User: The target is a CSD domain-containing protein from Anaerolineae: MNTDQPGFADKMLQCKECGAQFIFTVTEQREMAEGDQPVSDPELCPNCRQKGPTTTVASGRQRGQVKWFSRQRGYGFIIVEDSREEIFVHRTDLEGVYSLEEGQEVEFEIETTPKGPEAVRVSLLGAGAQPETE

My starting design is a 74-residue minibinder: SNNPGGLPKDSPEWYHASIDKVIAYLRRGDRAAAREVAREILERPGGANFVVTMLREADLPPAVVDEFLAELGL

In silico complex, binder last:
Amino acid sequence: MNTDQPGFADKMLQCKECGAQFIFTVTEQREMAEGDQPVSDPELCPNCRQKGPTTTVASGRQRGQVKWFSRQRGYGFIIVEDSREEIFVHRTDLEGVYSLEEGQEVEFEIETTPKGPEAVRVSLLGAGAQPETE
Amino acid sequence: SNNPGGLPKDSPEWYHASIDKVIAYLRRGDRAAAREVAREILERPGGANFVVTMLREADLPPAVVDEFLAELGL
Repeated sequence: MNTDQPGFADKMLQCKECGAQFIFTVTEQREMAEGDQPVSDPELCPNCRQKGPTTTVASGRQRGQVKWFSRQRGYGFIIVEDSREEIFVHRTDLEGVYSLEEGQEVEFEIETTPKGPEAVRVSLLGAGAQPETE
Repeated sequence: SNNPGGLPKDSPEWYHASIDKVIAYLRRGDRAAAREVAREILERPGGANFVVTMLREADLPPAVVDEFLAELGL
């Protein structure tokens, strides 16, 4: 017979990344309790936890389009495809190229910091023309 | 209510002019003016990372930069 403890009940939570409300089900809570991990409320919805565009550290790469990039100044901004947020990019975070051009499609990782998201390990999608280094 | 040079705030030229003003004001010790310009940058998406990165790359004493960033809440 199950215990009569009411500690496992569906919970309505809010994703800290996308703001969506989601249910932390009894089944999920019980599975955590049966593991060796402490049971704790998830901060992210199932979508963001899996490979969400809102958590980049564990999910892999994001897509975006270069809003602008200054070759002379070495910085610019990328529009993240799924969030439409603008994210700062510095040339030291580029891979395979030394510069970007407006309109280029890129893939990158987003690191979330107290100062906001940063684009890191930024590379061109496809074999688009690379900016000249000369 | 004047943006630098009358440029659109989402333009590259606005970012270039604005950060150059912040650096110039900091070099002459006018932190109030620097803060005023920096606050406008901070209203933009990604502005905080832009300001931090660019001021740390500027040829400014690190203590001046760290103190100024702390004043901005960065």

How does it sit on the target?

Model: The structures and binding effects here are all computed predictions, not experimental measurements. The binder lays helices 1 and 3 across the target's aromatic-rich strands. In helix 1, P12, Y15 and H16 gather around target W68, and D20 forms a salt bridge with target R73. Helix 3 covers target Y75, F88 and H90 and reaches the loop around target K115.

User: Can I order H16D with E67R without losing binding?

Model: Yes, predicted binding improves, making this variant the current lead. In helix 1, D16 gives up histidine's contact with target W68 but still touches target R73 and hydrogen-bonds to target Y75. A carboxylate plausibly suits the neighboring arginine, though E67R, away from the interface in helix 4, may contribute.

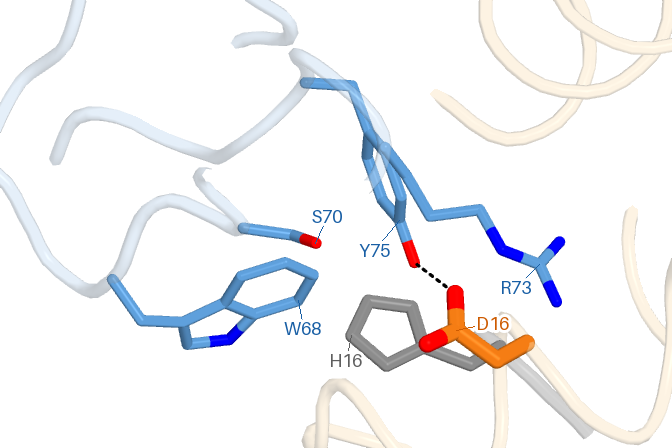
H16D beside target W68, R73 and Y75, with the old side chain gray, the new one orange and target residues blue. Each close-up shows one of several predicted models, with close polar atoms joined by dashes; the discussion ignores those that don't recur across predictions.

User: Does G6Y with Y15H improve affinity?

Model: No, predicted affinity drops. Histidine in helix 1 meets target W68, Y75 and F77 as tyrosine does, and binder loop position 6 makes no lasting contact either way, so the contacts leave the drop unexplained.

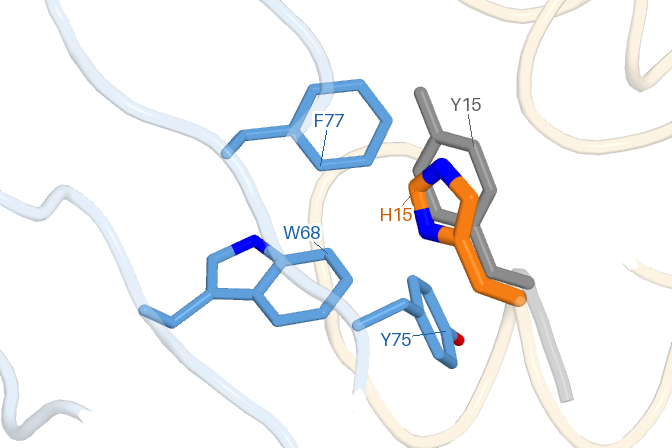
Y15H beside target W68, Y75 and F77.

User: Would you expect Y15H with E40D to loosen the hold?

Model: Yes, the modelled hold loosens greatly. Here the smaller ring keeps target W68 and F77 but loses Y75. That may matter, but E40D, off the interface in helix 2, cannot be excluded.

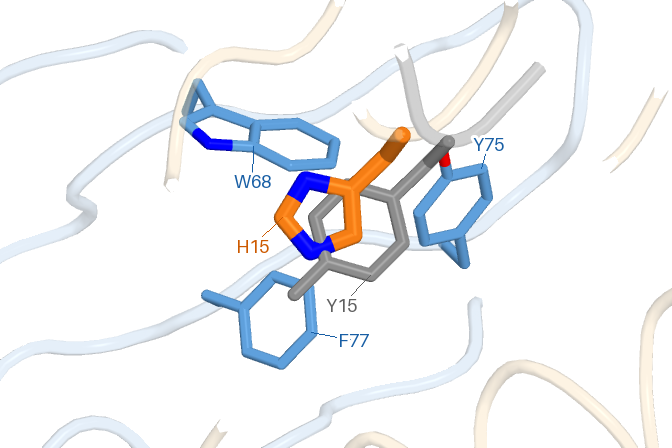
Y15H with target W68, Y75 and F77.

User: Would P12V, Y15H and G46A disrupt binding?

Model: No, they enhance predicted binding and become part of the current lead. V12 keeps target W68 and adds S70, while H15 retains all of tyrosine's aromatic partners. In the binder's loop, alanine's methyl rests on target F77, which glycine only grazes. Binder P45 and N49 also gain contacts with target E86 and G116, respectively. Since Y15H also appears in losing variants, its companions may supply the benefit.

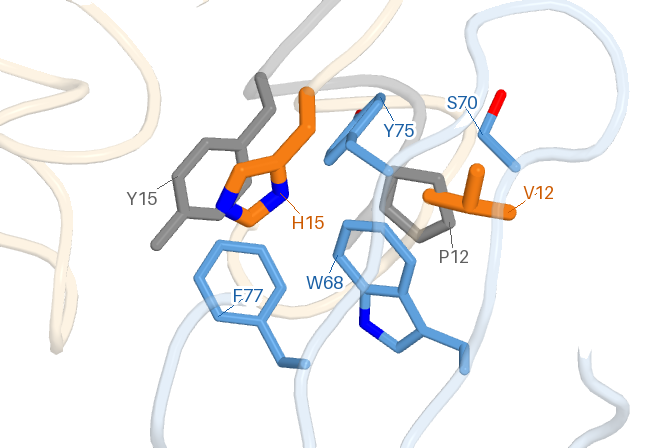
Y15H and P12V beside target W68, S70, Y75 and F77.

User: Can I order V12P, A24Y and A33G without weakening binding?

Model: No, predicted binding falls sharply. Proline keeps target W68 but loses S70, and binder R44 now lies near the similarly charged target K67. Binder positions 24 and 33 have no stable target contact, although glycine could destabilize helix 2.

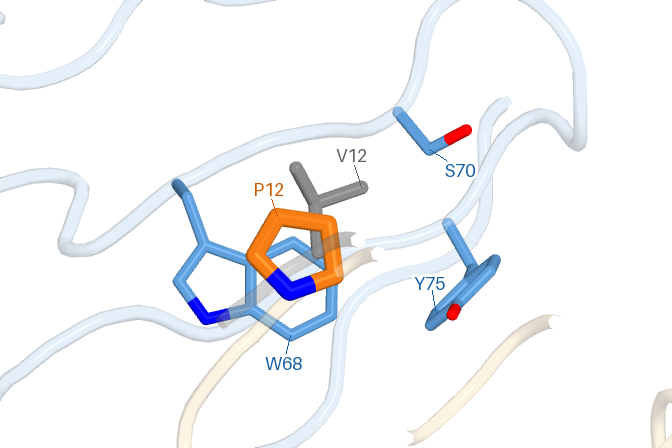
V12P beside target W68 and S70.

User: Tell me whether H15F, D16W and D20Q improve affinity.

Model: No, predicted affinity drops steeply, and no reliable bound structure emerges. In the current lead, H15 sits among the target's aromatics, D16 hydrogen-bonds to target S70 and Y75, and both D16 and D20 form salt bridges with target R73. Removing both charges while adding bulk probably undoes that arrangement.

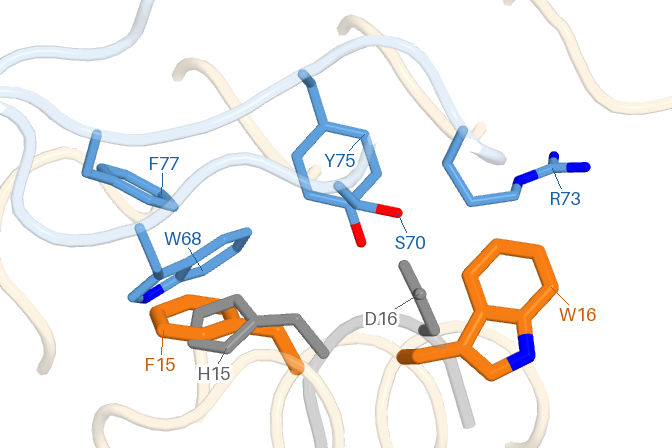
D16W and H15F among target W68, R73, Y75 and F77.

User: Would V12S, I23L and A48R loosen the hold?

Model: Yes, the predicted hold is much looser. S12 keeps only target W68, L23 loses a glancing touch on target R73, and binder R44 again approaches target K67. In helix 3, R48 lies against target K115, which alanine hardly reaches, and hydrogen-bonds to the backbone of target P114. Added contacts evidently need not improve a variant.

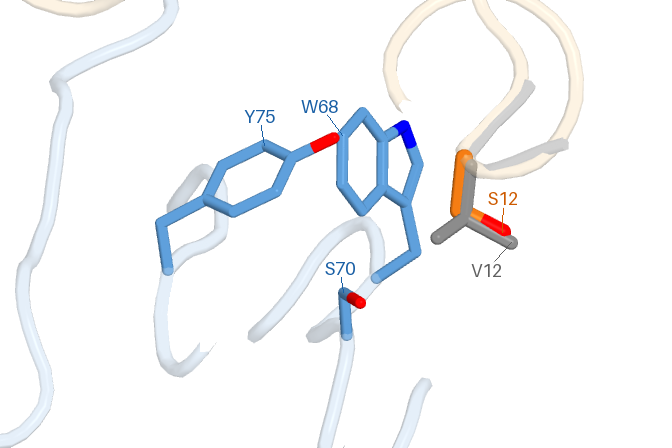
V12S beside target W68 and S70.

User: Would D16S with M54G disrupt binding?

Model: Yes, severe disruption is predicted, with no trustworthy placement of the binder. Serine cannot reproduce D16's salt bridge with target R73. Glycine removes the side chain resting on target Y75 and may also weaken helix 3.

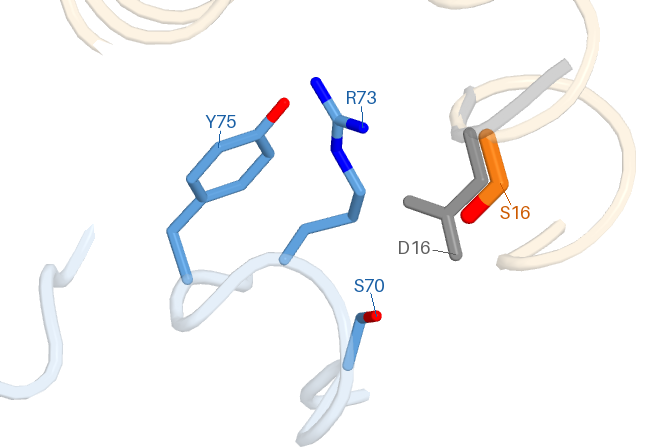
D16S beside target S70, R73 and Y75.

User: Can I order D20A, A48R and N49Y and keep binding?

Model: No, binding is expected to fall greatly, and the bound arrangement is uncertain. D20A removes a salt bridge to target R73, while A48R puts positive charge near target K115. Binder N49 touches target F88 and hydrogen-bonds to the backbone of target K115, G116 and P117, a fit that bulky tyrosine probably cannot copy.

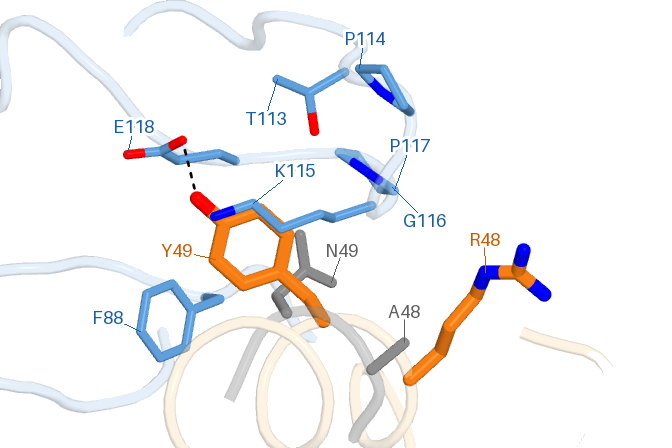
N49Y and A48R near target F88, K115, G116 and P117.

User: Do D10E, D16Q and T53V improve affinity?

Model: No, computed affinity is far lower, without a dependable complex to inspect. In the current lead, loop residue D10 makes a backbone hydrogen bond to target W68, and T53 touches target F88 and H90. Losing D16's charge beside target R73 is one plausible cause, but all three replacements alter the interface.

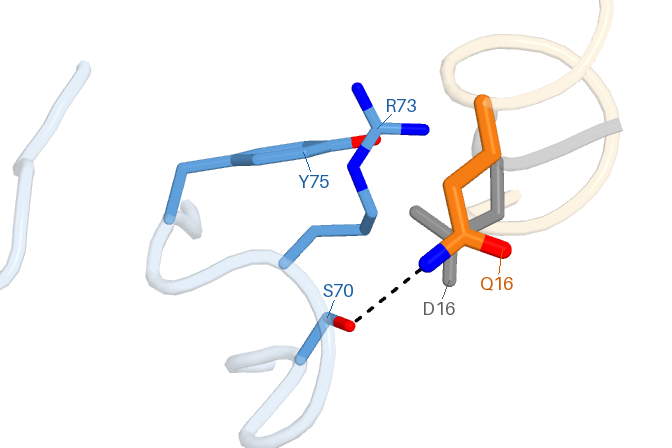
D16Q beside target S70, R73 and Y75.

User: Would you expect V12I, H15I and V52Y to loosen the hold?

Model: Yes, it loosens markedly in the prediction. I12 and Y52 keep their predecessors' partners, but I15 loses target Y75 and F77, retaining only W68. Binder N49 also loses part of its grip on the target loop. A flat ring may span the aromatic patch better than a branched chain.

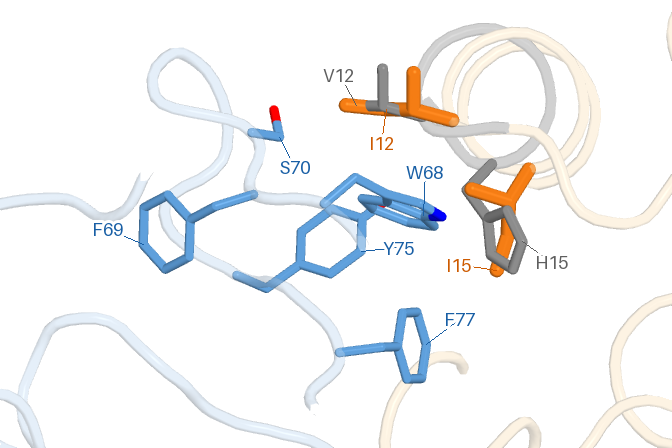
V12I and H15I beside target W68, S70, Y75 and F77.

User: Would D16I, P45E and N49D disrupt binding?

Model: Yes, severe disruption is predicted, with no reliable bound structure. Isoleucine cannot make D16's polar bonds, and P45E puts an acid where proline touches target E86. Aspartate also lacks the amide hydrogens that N49 can offer the target's backbone. Any of these could contribute.

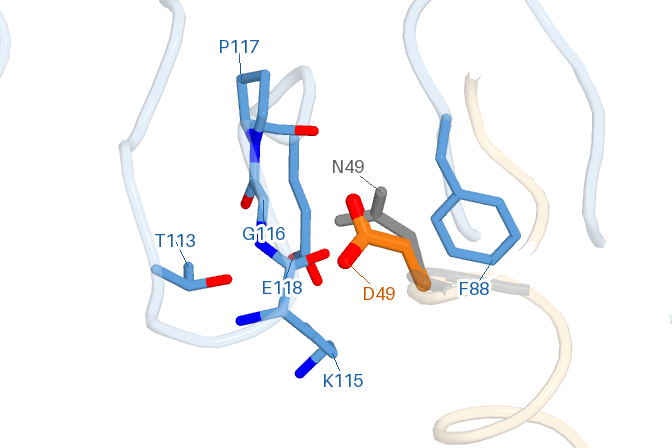
N49D near target K115, G116 and P117, with the variant laid onto the earlier design's pose.

User: Can I order S11N with D20G without losing binding?

Model: No, predicted binding drops greatly. Binder loop position 11 only brushes target W68 with either side chain. Glycine removes the salt bridge to target R73 and may destabilize helix 1, making D20G the likelier cause.

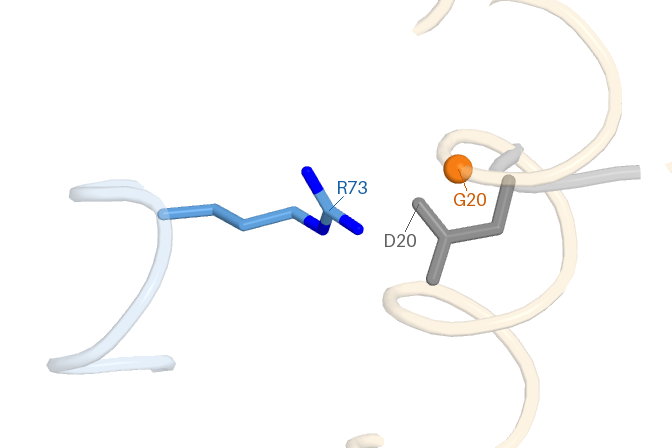
D20G beside target R73.

User: Do H15Y, D16N and A24R improve affinity?

Model: No, predicted affinity falls sharply. Y15 keeps the same aromatic partners, and R24 stays off the target. N16 still hydrogen-bonds to target Y75 but loses the bond to target S70 and the salt bridge to target R73, suggesting that charge matters here.

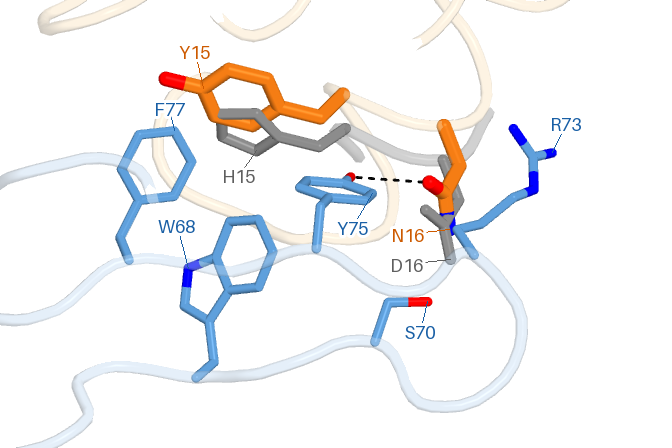
D16N and H15Y among target W68, S70, R73, Y75 and F77.

User: Would N49Q with E57D loosen the hold?

Model: Yes, the modelled hold is far looser. The longer Q49 loses the hydrogen bond to target K115's backbone, while the shorter D57 still bonds to target H90 but no longer lies against it. Side-chain length seems important along helix 3.

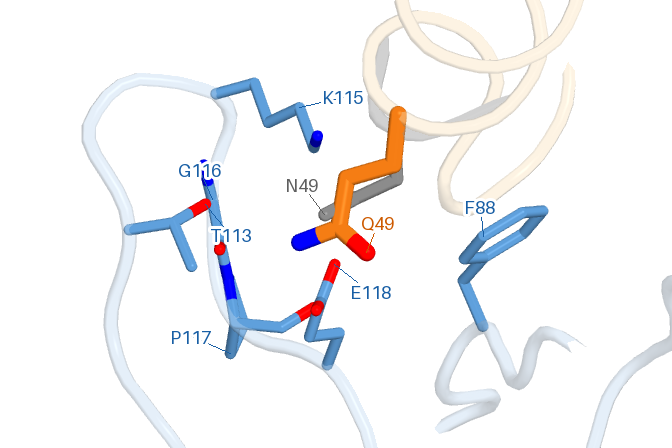
N49Q near target F88, K115, G116 and P117.

User: Would S11N with F50R disrupt binding?

Model: Yes, predicted binding is heavily disrupted, leaving the binder's placement uncertain. S11 is peripheral, but F50 nestles against target Y75 and F88, where a flexible, charged arginine is probably a poor substitute.

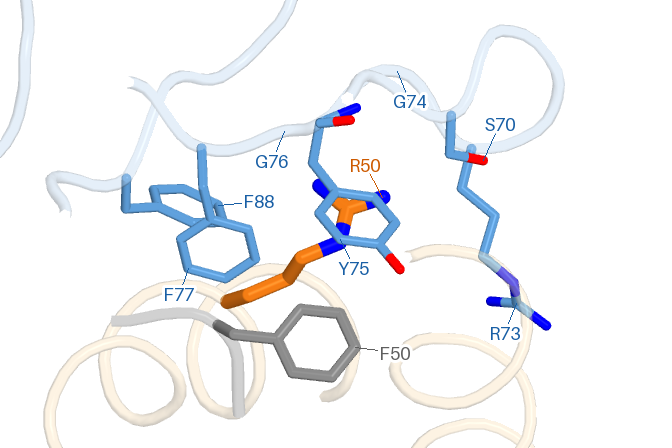
F50R near target Y75 and F88, with the variant laid onto the earlier design's pose.

User: Can I order V12P, K21L and V51L without losing binding?

Model: Yes, binding is predicted to improve, and this becomes the current lead. P12 keeps target W68 but loses S70, and neither position 21 nor 51 steadily touches the target, so contacts do not explain the gain. The leucines might stabilize the binder's helices.

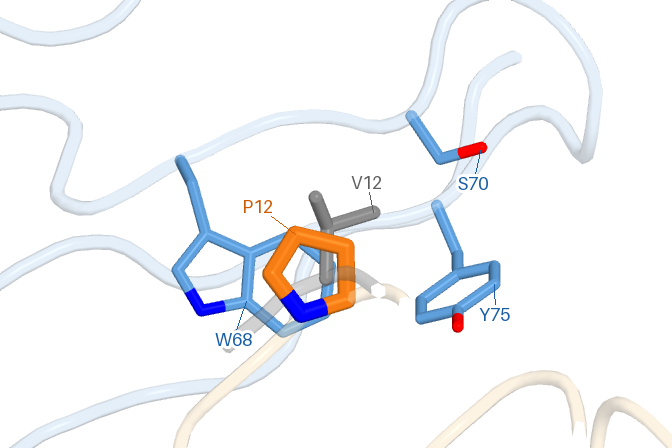
V12P with target W68 and S70.

User: Does S11I with P45T improve affinity?

Model: No, predicted affinity drops steeply. I11 loses a faint contact with target W68, and T45 meets target F77 instead of E86. Binder A46 loses target F77, and helix 1's contacts rearrange. Proline may help hold the loop in shape.

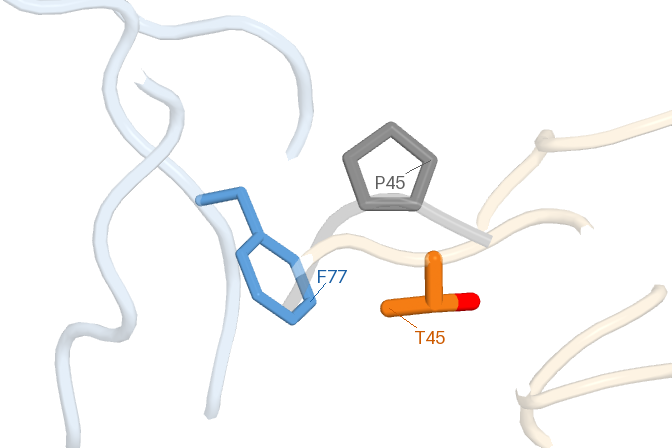
P45T beside target F77, with the old binder laid onto the new pose.

User: Which design is best overall?

Model: The best carries Y15H, H16D, K21L, G46A, V51L and E67R, with position 12 back to proline. Its predicted binding is far better than the start's, and its interface is confidently modelled.

Its sequence is: SNNPGGLPKDSPEWHDASIDLVIAYLRRGDRAAAREVAREILERPAGANFLVTMLREADLPPAVVDRFLAELGL

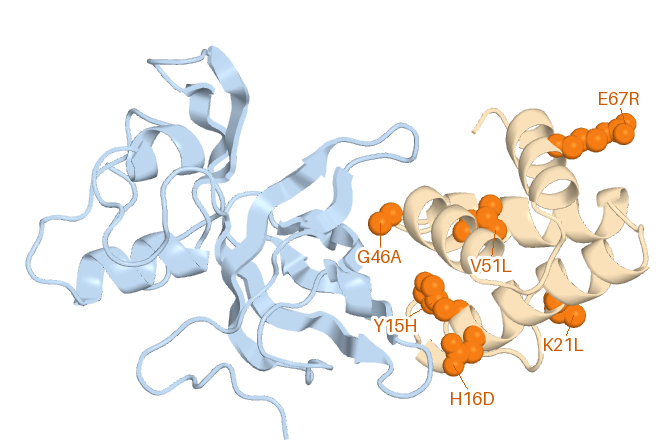
The final complex, with the target pale blue, the binder pale orange and side chains that differ from the start as orange spheres.

User: What does this target want from a binder?

Model: The predictions favor aspartates at binder positions 16 and 20 to pair with target R73. On the target's aromatic face, they favor proline or valine at binder position 12, a ring such as histidine at 15, alanine at 46 and phenylalanine at 50. Binder N49 supplies a short amide for the target's backbone, while binder D10, P45, V52, T53, M54 and E57 complete the interface.

They disfavor variants that neutralize either acid beside target R73, resize or charge binder N49, put charge at binder position 50, replace binder P45 or introduce glycine into a helix. Because the replacements come in groups, each single-position preference remains an inference.